# Antibody Fv design against sporulation protein YqfC

Target, YqfC from Lachnospiraceae: MKRKLGDFSGKLGDSLQIPKDLSYKEAVLTLTGSRELYIENYKCIRQYQDTCIILLSKRNKIQIEGKNLLILYYTDVEMKISGNINKILFL

Starting Fv, numbered sequentially along each chain: VH: QVQLQESGAELMKPGASVKLSCKTSGYTLSDYGLEWLKQRPGHGLEWVGEILPGAGYTKYNEKFKGRATFTADTSSNMAYMQLSSLTTEDSAIYYCARTETKPTQYLAYWGQGTSVTVSS VL: DIVMTQSPSSLSVSAGEKVTLSCKSSQSVLITRRGRYFLAWYQQKPGQAPKLLIYGASTRASGVPDRFTGSGSGTDFTLTISSVQAEDLAVYYCQNAYAMIITFGAGTKLELK

Predicted starting complex, target first:
């Protein structure tokens, strides 16, 4: 059975049957047209320019390319970006 | 403990430039934003701008754009604000403060302030 | 640009009185998709750096007494001090954040009679 998924959280260690949700959370990107991007579960901002925003997630860099890119807000778990979004690359 | 220690008072002449420092400790400088604020005697707080050292990002209040420059040396845990073309209106206390993001953006940790006096 | 308007500019009260300080934004204060406000309150005593009181419009920072309460939504926010103490003599600032820009109100000075 199926305990291998829990090894990302191996610090909790000794009970395999009552995992808290210990799988890492993937970044979730919600695009509204090409003008608004809402991102959940990113780790940090690696680059912020009005043509290029690079975020780290658990698995990838997320590179958002466009024009007039603006972070409207961000918290430890969510971010909203506006502007002309041309590309989203997972690197 | 998170601490921000600012440089000492500066006595300057009009037209000169000043460089203020903010020594950070108790956290990794590149993991947070840092805000710079100005407060003239008897006046409120004015945002000068911010630096996100880990993101290569600076944003300046338009009132200071072209005169203020933020830099950071993450290996020494030092942040700097340089302000050029000083006038007597620049006489103020300048604060650095760490940008919190959990759960929203606010300023929980402040330096003690650096007094800058510009007089002819 | 967002303008934060605080009122009154100053007030004088007796110890033990309830006070309410107003902060109005020229635009609706951002609320995140998860319902989090970018509105904070600070207390500044003479000769000191500002101290965080309230973040997220209504959450008290660690160590802030229960007599301090933040509330409001949209454009209208308040800081209430339920029973003013002598140590509450200070200037109180509200602060908004929008698009990585931080804006402070002009402050409300609280004095005791």
């Amino acid at each position: 059975m199926k305990r291998k998924l829990g090894d990302f959280s191996g610090k909790l260690g000794d009970s395999l049957q009552i995992p808290k949700d210990l799988s890492y959370k993937e970044a979730v990107l919600t695009l509204t047209g090409s003008r608004e991007l809402y991102i959940e579960n990113y780790k940090c901002i690696r680059q912020y320019q009005d043509t290029c925003i690079i975020l780290l997630s658990k698995r990838n860099k997320i590179q958002i390319e466009g024009k007039n890119l603006l972070i409207l807000y961000y918290t430890d778990v969510e971010m909203k970006i506006s502007g002309n979004i041309n590309k989203i690359l997972f690197l | 403990q998170v601490q921000l220690q600012e440089s000492g008072a500066e006595l300057m002449k009009p037209g000169a430039s000043v460089k203020l420092s903010c020594k950070t400790s108790g956290y990794t400088l590149s993991d947070y934003g840092l805000e710079w604020l100005k407060q003239r005697p008897g006046h409120g707080l004015e945002w000068v701008g911010e630096i996100l050292p880990g993101a290569g990002y600076t944003k300046y209040n338009e009132k200071f754009k072209g005169r203020a420059t933020f830099t950071a040396d993450t290996s020494s845990n030092m942040a700097y604000m340089q302000l050029s073309s000083l006038t007597t209106e620049d006489s103020a206390i300048y604060y650095c403060a760490r940008t919190e993001t959990k759960p929203t953006q606010y300023l929980a940790y402040w330096g003690q302030g650096t007094s800058v006096t510009v007089s002819s | 640009d967002i303008v934060m308007t605080q009122s009154p500019s100053s007030l004088s009260v007796s110890a033990g009185e309830k006070v309410t300080l107003s902060c109005k934004s020229s635009q609706s204060v951002l609320i995140t998709r998860r319902g989090r406000y970018f509105l904070a309150w600070y207390q500044q005593k003479p000769g000191q750096a500002p101290k965080l009181l309230i973040y997220g419009a209504s959450t008290r920072a660690s160590g802030v007494p229960d007599r301090f309460t933040g509330s409001g939504s949209g454009t209208d926010f308040t800081l209430t001090i339920s029973s003013v103490q002598a140590e509450d003599l200070a200037v109180y600032y509200c602060q908004n954040a929008y698009a990585m820009i931080i804006t402070f109100g002009a402050g409300t000075k609280l004095e005791l009679k």

All structures and outcomes here were computed predictions, and none was measured in an assay.

## Step 1: heavy-chain Y57G and light-chain I31V

Heavy-chain Y57G with light-chain I31V was a probable impairment to predicted binding. Y57, in CDR-H2, had packed against target Y48, whereas glycine made no stable contact and the pose moved. Position 31 only grazed target Y73 either way, so the missing ring was the likelier cause.

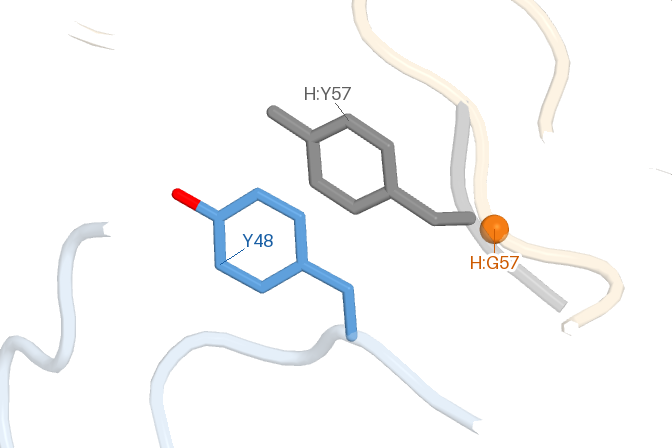
Heavy-chain Y57G near target Y48, old binder overlaid on the new pose, with the old side chain gray, the new one orange and target residues blue. Only one of the repeated predictions is pictured each time, with dashes for its possible hydrogen bonds; the text follows the consensus of the predictions, so the two can differ.

## Step 2: heavy-chain Y57F and light-chain T32A

Heavy-chain Y57F with light-chain T32A left the Fv a weaker predicted binder. Phenylalanine still lay against target Y48. In CDR-L1, however, alanine gave up T32's packing on target Y73 and E78 and its hydrogen bond to E78. Neighbouring light-chain R33 also lost its backbone hydrogen bond to target Y73.

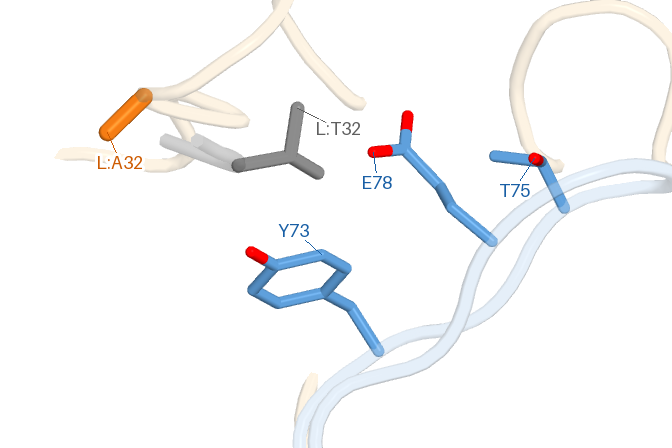
Light-chain T32A with target Y73, T75 and E78.

## Step 3: light-chain T32E

Light-chain T32E was likely a setback for modelled binding. Glutamate formed a salt bridge with target K80 but lost threonine's contacts, and the light-chain R33 bond to target Y73 disappeared again. The new charge pair apparently could not replace a small hydroxyl-bearing residue fitted against target Y73 and E78.

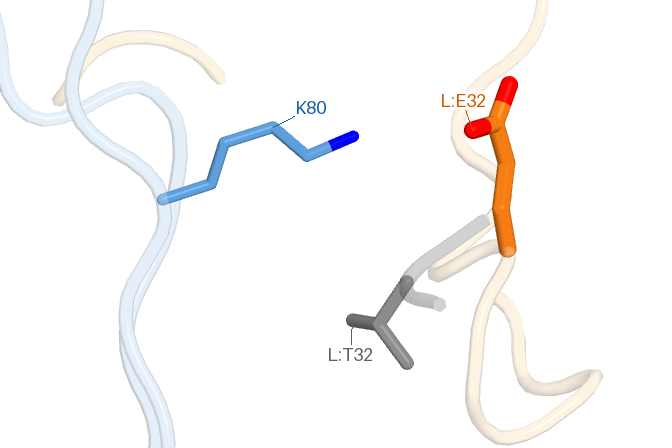
Light-chain T32E with target K80, old binder overlaid on the new pose.

## Step 4: heavy-chain A55M and light-chain Y98I

Heavy-chain A55M with light-chain Y98I underperformed the current lead in the prediction. Position 55 still packed against target I45, and position 98 still only brushed target L72. The contacts did not explain the drop.

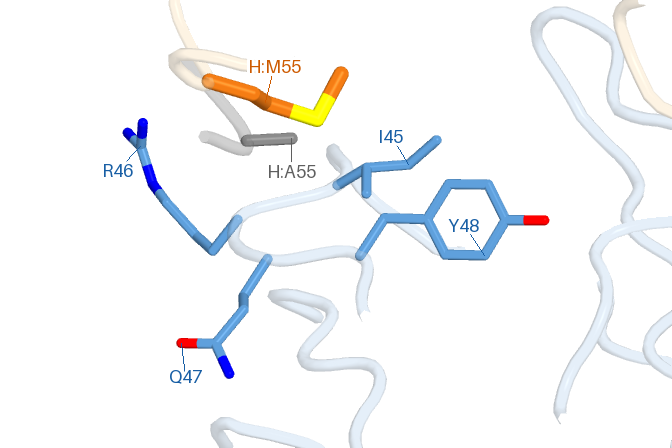
Heavy-chain A55M with target I45, R46, Q47 and Y48.

## Step 5: light-chain I31A/R36Y

The call for light-chain I31A/R36Y was that predicted binding fell sharply. Alanine sat closer against target Y73 than isoleucine had, but light-chain L30 and T32 stopped packing there, and T32 also stopped packing on target E78. Tyrosine lost R36's marginal contact with target T75 and D76. A disturbed CDR-L1 was a plausible cause, though neither replacement was tested alone.

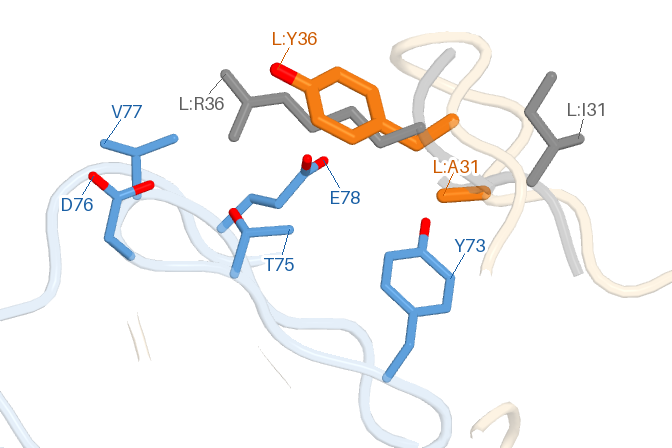
Light-chain I31A/R36Y with target Y73, T75, D76, V77 and E78.

## Step 6: heavy-chain A55M and light-chain F38M

Heavy-chain A55M with light-chain F38M was a probable severe impairment to predicted binding. A55 had rested on target I45 and F38 on target Y73, but the variant could not be placed reliably. A55M had still allowed a pose in step 4, which cast suspicion on the loss of the F38 ring.

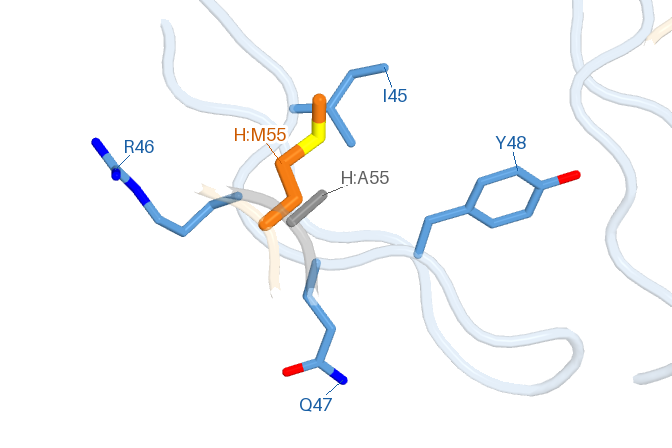
Heavy-chain A55M with target I45, R46, Q47 and Y48, the variant overlaid on the earlier pose.

## Step 7: heavy-chain L52W/Y57D

Heavy-chain L52W/Y57D left the Fv an about equally good predicted binder. Aspartate traded ring packing on target Y48 for a hydrogen bond to its backbone, while tryptophan, like leucine, only skimmed the target. Heavy-chain P103 gained a backbone hydrogen bond with target D76, and heavy-chain A55 came off target I45. Gains and losses seemed to cancel, and the current lead stayed.

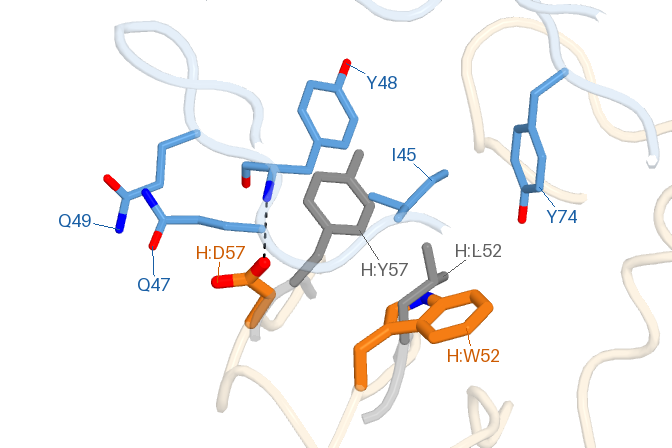
Heavy-chain L52W/Y57D with target I45, Q47, Y48, Q49 and Y74.

## Step 8: light-chain T32W

Light-chain T32W was likely a setback for computed binding. Tryptophan reached target T30 and Y38 and made a backbone hydrogen bond to target Y73, but the pose shifted and threonine's bond to target E78 was lost. All three substitutes tried here had lost that bond and light-chain R33's bond to target Y73, suggesting that threonine organised the loop.

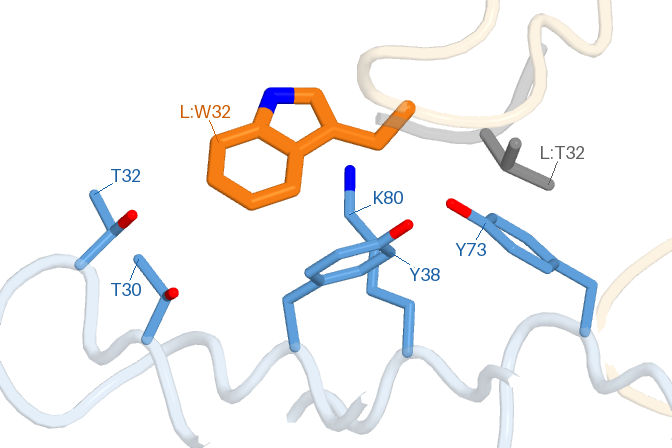
Light-chain T32W with target T30, T32, Y38, Y73 and K80, old binder overlaid on the new pose.

## Step 9: heavy-chain G56S and light-chain F38G

Heavy-chain G56S with light-chain F38G ranked far below the current lead in the prediction. No dependable pose emerged. G56 had made no lasting contact, whereas F38 had packed against target Y73. Both variants lacking F38 had lost their pose, implicating that ring, although each carried a second replacement.

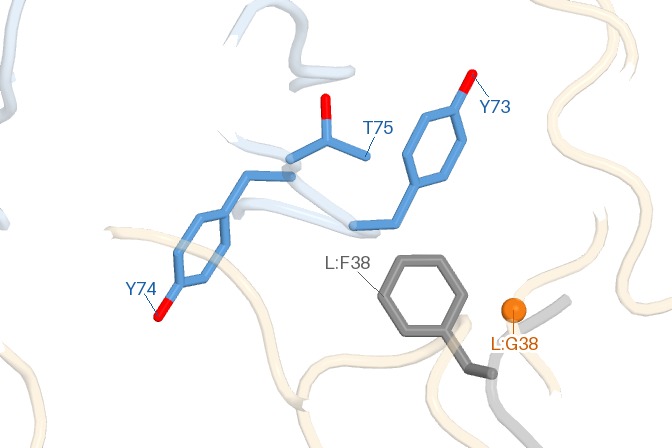
Light-chain F38G with target Y73, Y74 and T75.

## Step 10: heavy-chain K102P

The call for heavy-chain K102P was that predicted binding went down. Both residues packed against target D76, so the contacts gave no clear explanation. Proline may have constrained CDR-H3, or the positive charge may have mattered beside the aspartate.

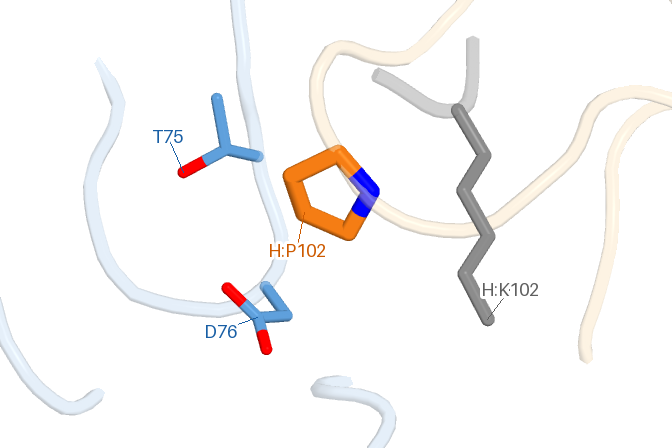
Heavy-chain K102P with target T75 and D76.

## Step 11: heavy-chain Y57F

Heavy-chain Y57F was a probable improvement in predicted binding and became the current lead. The ring still packed against target Y48, so the contacts did not account for the gain; the hydroxyl may have been costly to bury. This result also pointed to light-chain T32A as the liability in step 2.

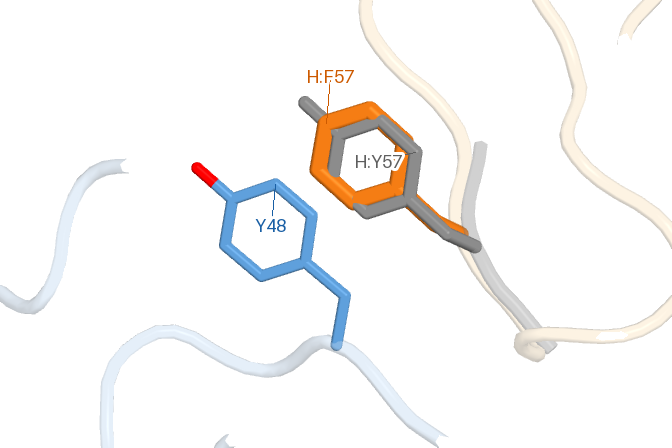
Heavy-chain Y57F with target Y48.

## Step 12: light-chain R36V/M100L

Light-chain R36V/M100L left the Fv a stronger predicted binder, and both replacements were kept. Leucine, in CDR-L3, retained methionine's packing against target Y48, I71 and Y74, perhaps filling that hydrophobic patch with less flexibility. Valine gave up the salt bridge that R36 had made with target D76 in the current lead. Hydrogen bonds from heavy-chain Q105 and light-chain T32 also lapsed, so the contacts did not explain the gain, and neither replacement could be credited alone.

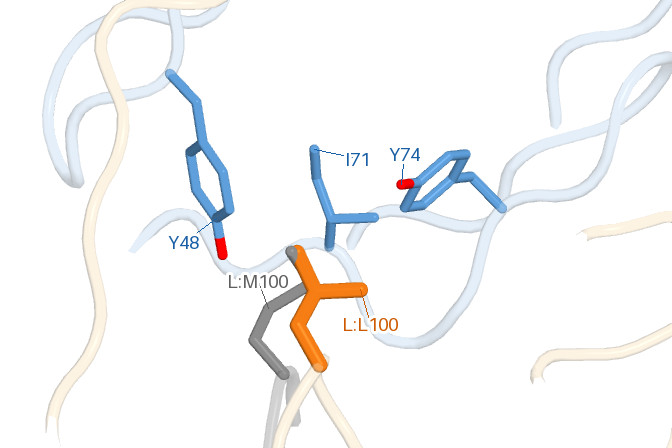
Light-chain M100L with target Y48, I71 and Y74, old binder overlaid on the new pose.

## Step 13: light-chain A99W/L100I

Light-chain A99W/L100I was likely a large setback for modelled binding. Tryptophan kept alanine's packing on target L70 and backbone hydrogen bond with target L72, and added packing on L72, which light-chain Y98 lost. Isoleucine only grazed the patch that leucine had filled. Extra bulk at 99 and branching near the backbone at 100 may both have spoiled the fit.

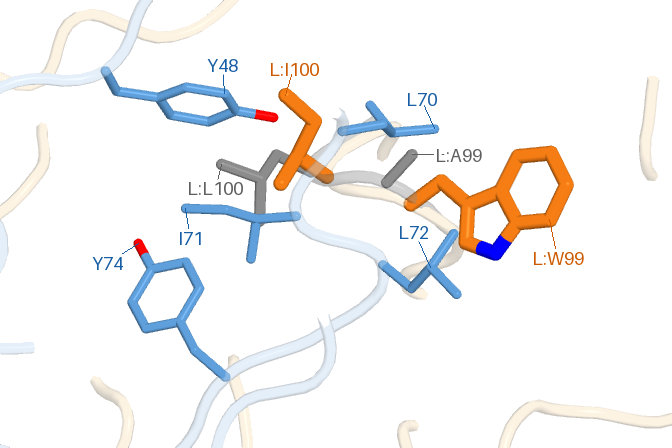
Light-chain A99W/L100I with target Y48, L70, I71, L72 and Y74.

## Step 14: light-chain A99I

Light-chain A99I fell far short of the current lead in the prediction. Like tryptophan, isoleucine kept alanine's contacts and took over packing on target L72 from light-chain Y98, and here the pose moved. Since this replacement came alone, it suggested that the backbone pairing with the target strand left little room for a larger side chain.

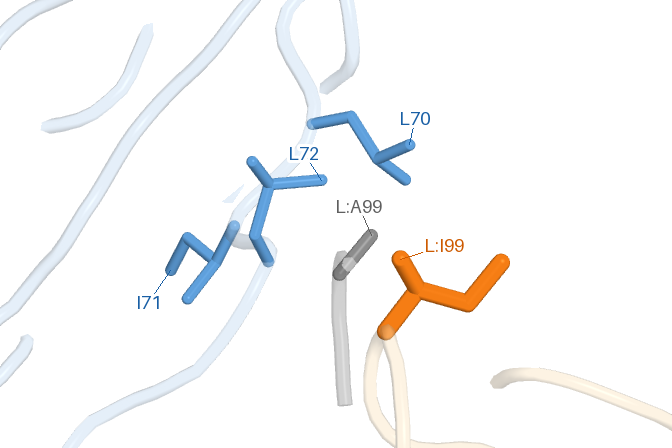
Light-chain A99I with target L70, I71 and L72.

## Step 15: heavy-chain P53A and light-chain L30P

The call for heavy-chain P53A with light-chain L30P was that predicted binding stayed about flat. Position 53 had no stable target contact in either form. Proline gave up L30's packing on target L72 and Y73, while heavy-chain Q105 regained its hydrogen bond to the target Y74 backbone, possibly in compensation. The pair was not kept.

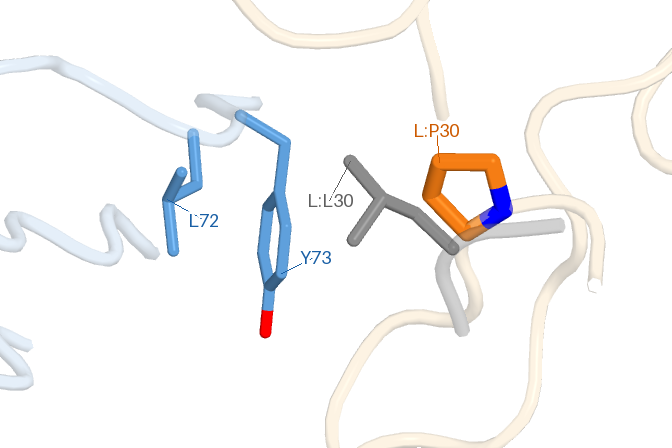
Light-chain L30P with target L72 and Y73.

## Step 16: light-chain L30P/A97I

Light-chain L30P/A97I was a probable improvement in predicted binding and became the current lead. Proline only brushed target Y73 where leucine had packed, and position 97 made no steady contact as either residue. The heavy-chain Q105 bond to target Y74 returned, and light-chain R34 gained packing on target E78. The benefit was probably indirect, through loop shape. Step 15 hinted that A97I contributed, but it was never tested alone.

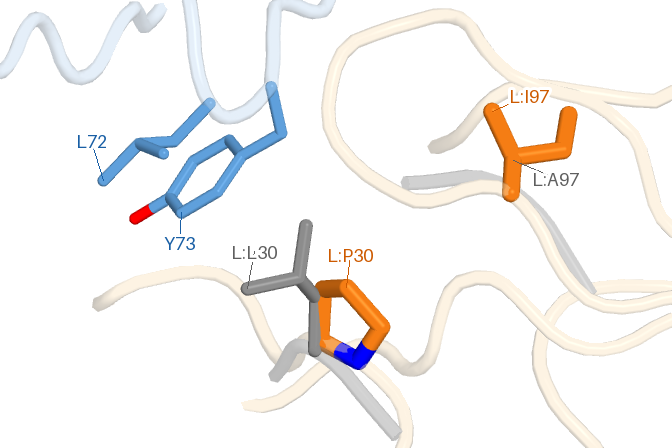
Light-chain L30P/A97I with target L72 and Y73.

## Step 17: heavy-chain A55G and light-chain R34M

Heavy-chain A55G with light-chain R34M left the Fv a weaker predicted binder. Glycine lost alanine's packing on target I45 and backbone hydrogen bond with target Y48. Methionine lost arginine's salt bridge with target E40 and packing on target V77 and E78. The pose shifted, and although light-chain R33 took over the salt bridge, this apparently did not make up for losing both anchors.

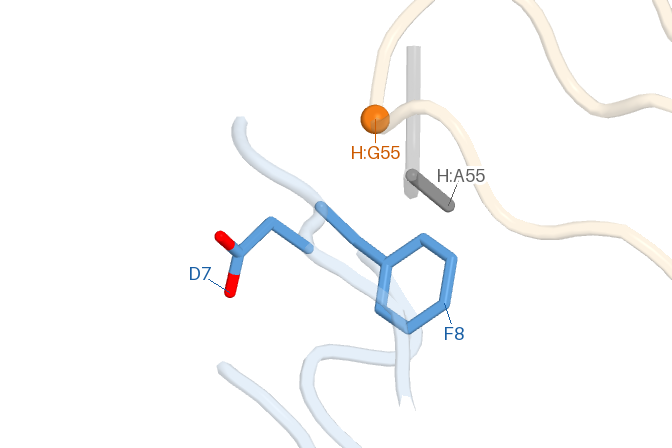
Heavy-chain A55G with target D7 and F8, old binder overlaid on the new pose.

## Step 18: heavy-chain Q105F

Heavy-chain Q105F was likely a large setback for computed binding. Glutamine had packed against target Y74 and hydrogen-bonded to its backbone. Phenylalanine, whose side chain cannot make that bond, held no stable contact, suggesting that the site needed a polar partner.

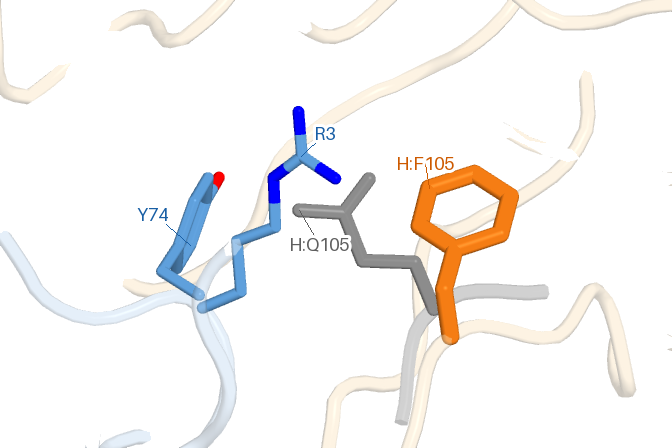
Heavy-chain Q105F with target R3 and Y74.

## Final design and target preferences

The best design came from step 16 and carried heavy-chain Y57F and light-chain L30P/R36V/A97I/M100L. It had a confidently modelled interface and was predicted to bind far better than the start.

Final sequence: VH: QVQLQESGAELMKPGASVKLSCKTSGYTLSDYGLEWLKQRPGHGLEWVGEILPGAGFTKYNEKFKGRATFTADTSSNMAYMQLSSLTTEDSAIYYCARTETKPTQYLAYWGQGTSVTVSS VL: DIVMTQSPSSLSVSAGEKVTLSCKSSQSVPITRRGVYFLAWYQQKPGQAPKLLIYGASTRASGVPDRFTGSGSGTDFTLTISSVQAEDLAVYYCQNIYALIITFGAGTKLELK

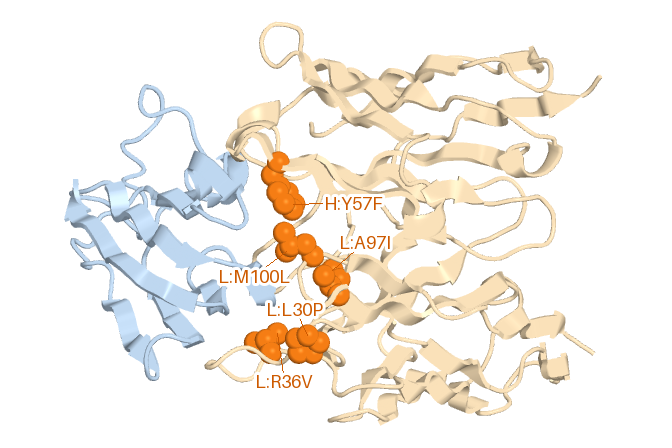
The final complex, target pale blue and binder pale orange, with side chains that differ from the start shown as orange spheres.

The predictions favored a binder that gripped target L70 through E78, with flanking contacts at target E40, I45 and Y48. Backbone hydrogen bonds tied light-chain A99 to target L72 and heavy-chain T101 to target D76. The best design set hydrophobic side chains against the target's tyrosines: heavy-chain F57 on Y48, light-chain L100 on Y48 and Y74, and light-chain F38 on Y73. Its polar partners were heavy-chain Q105 for the target Y74 backbone, light-chain T32 for target E78, light-chain R34 for target E40, and heavy-chain K102 beside target D76.

The predictions argued against enlarging light-chain A99, replacing light-chain T32, or introducing heavy-chain K102P or Q105F. On evidence from paired replacements only, they also favored keeping light-chain F38 and R34 and an alanine at heavy-chain 55. New salt bridges or extra packing tended not to help when they displaced existing contacts.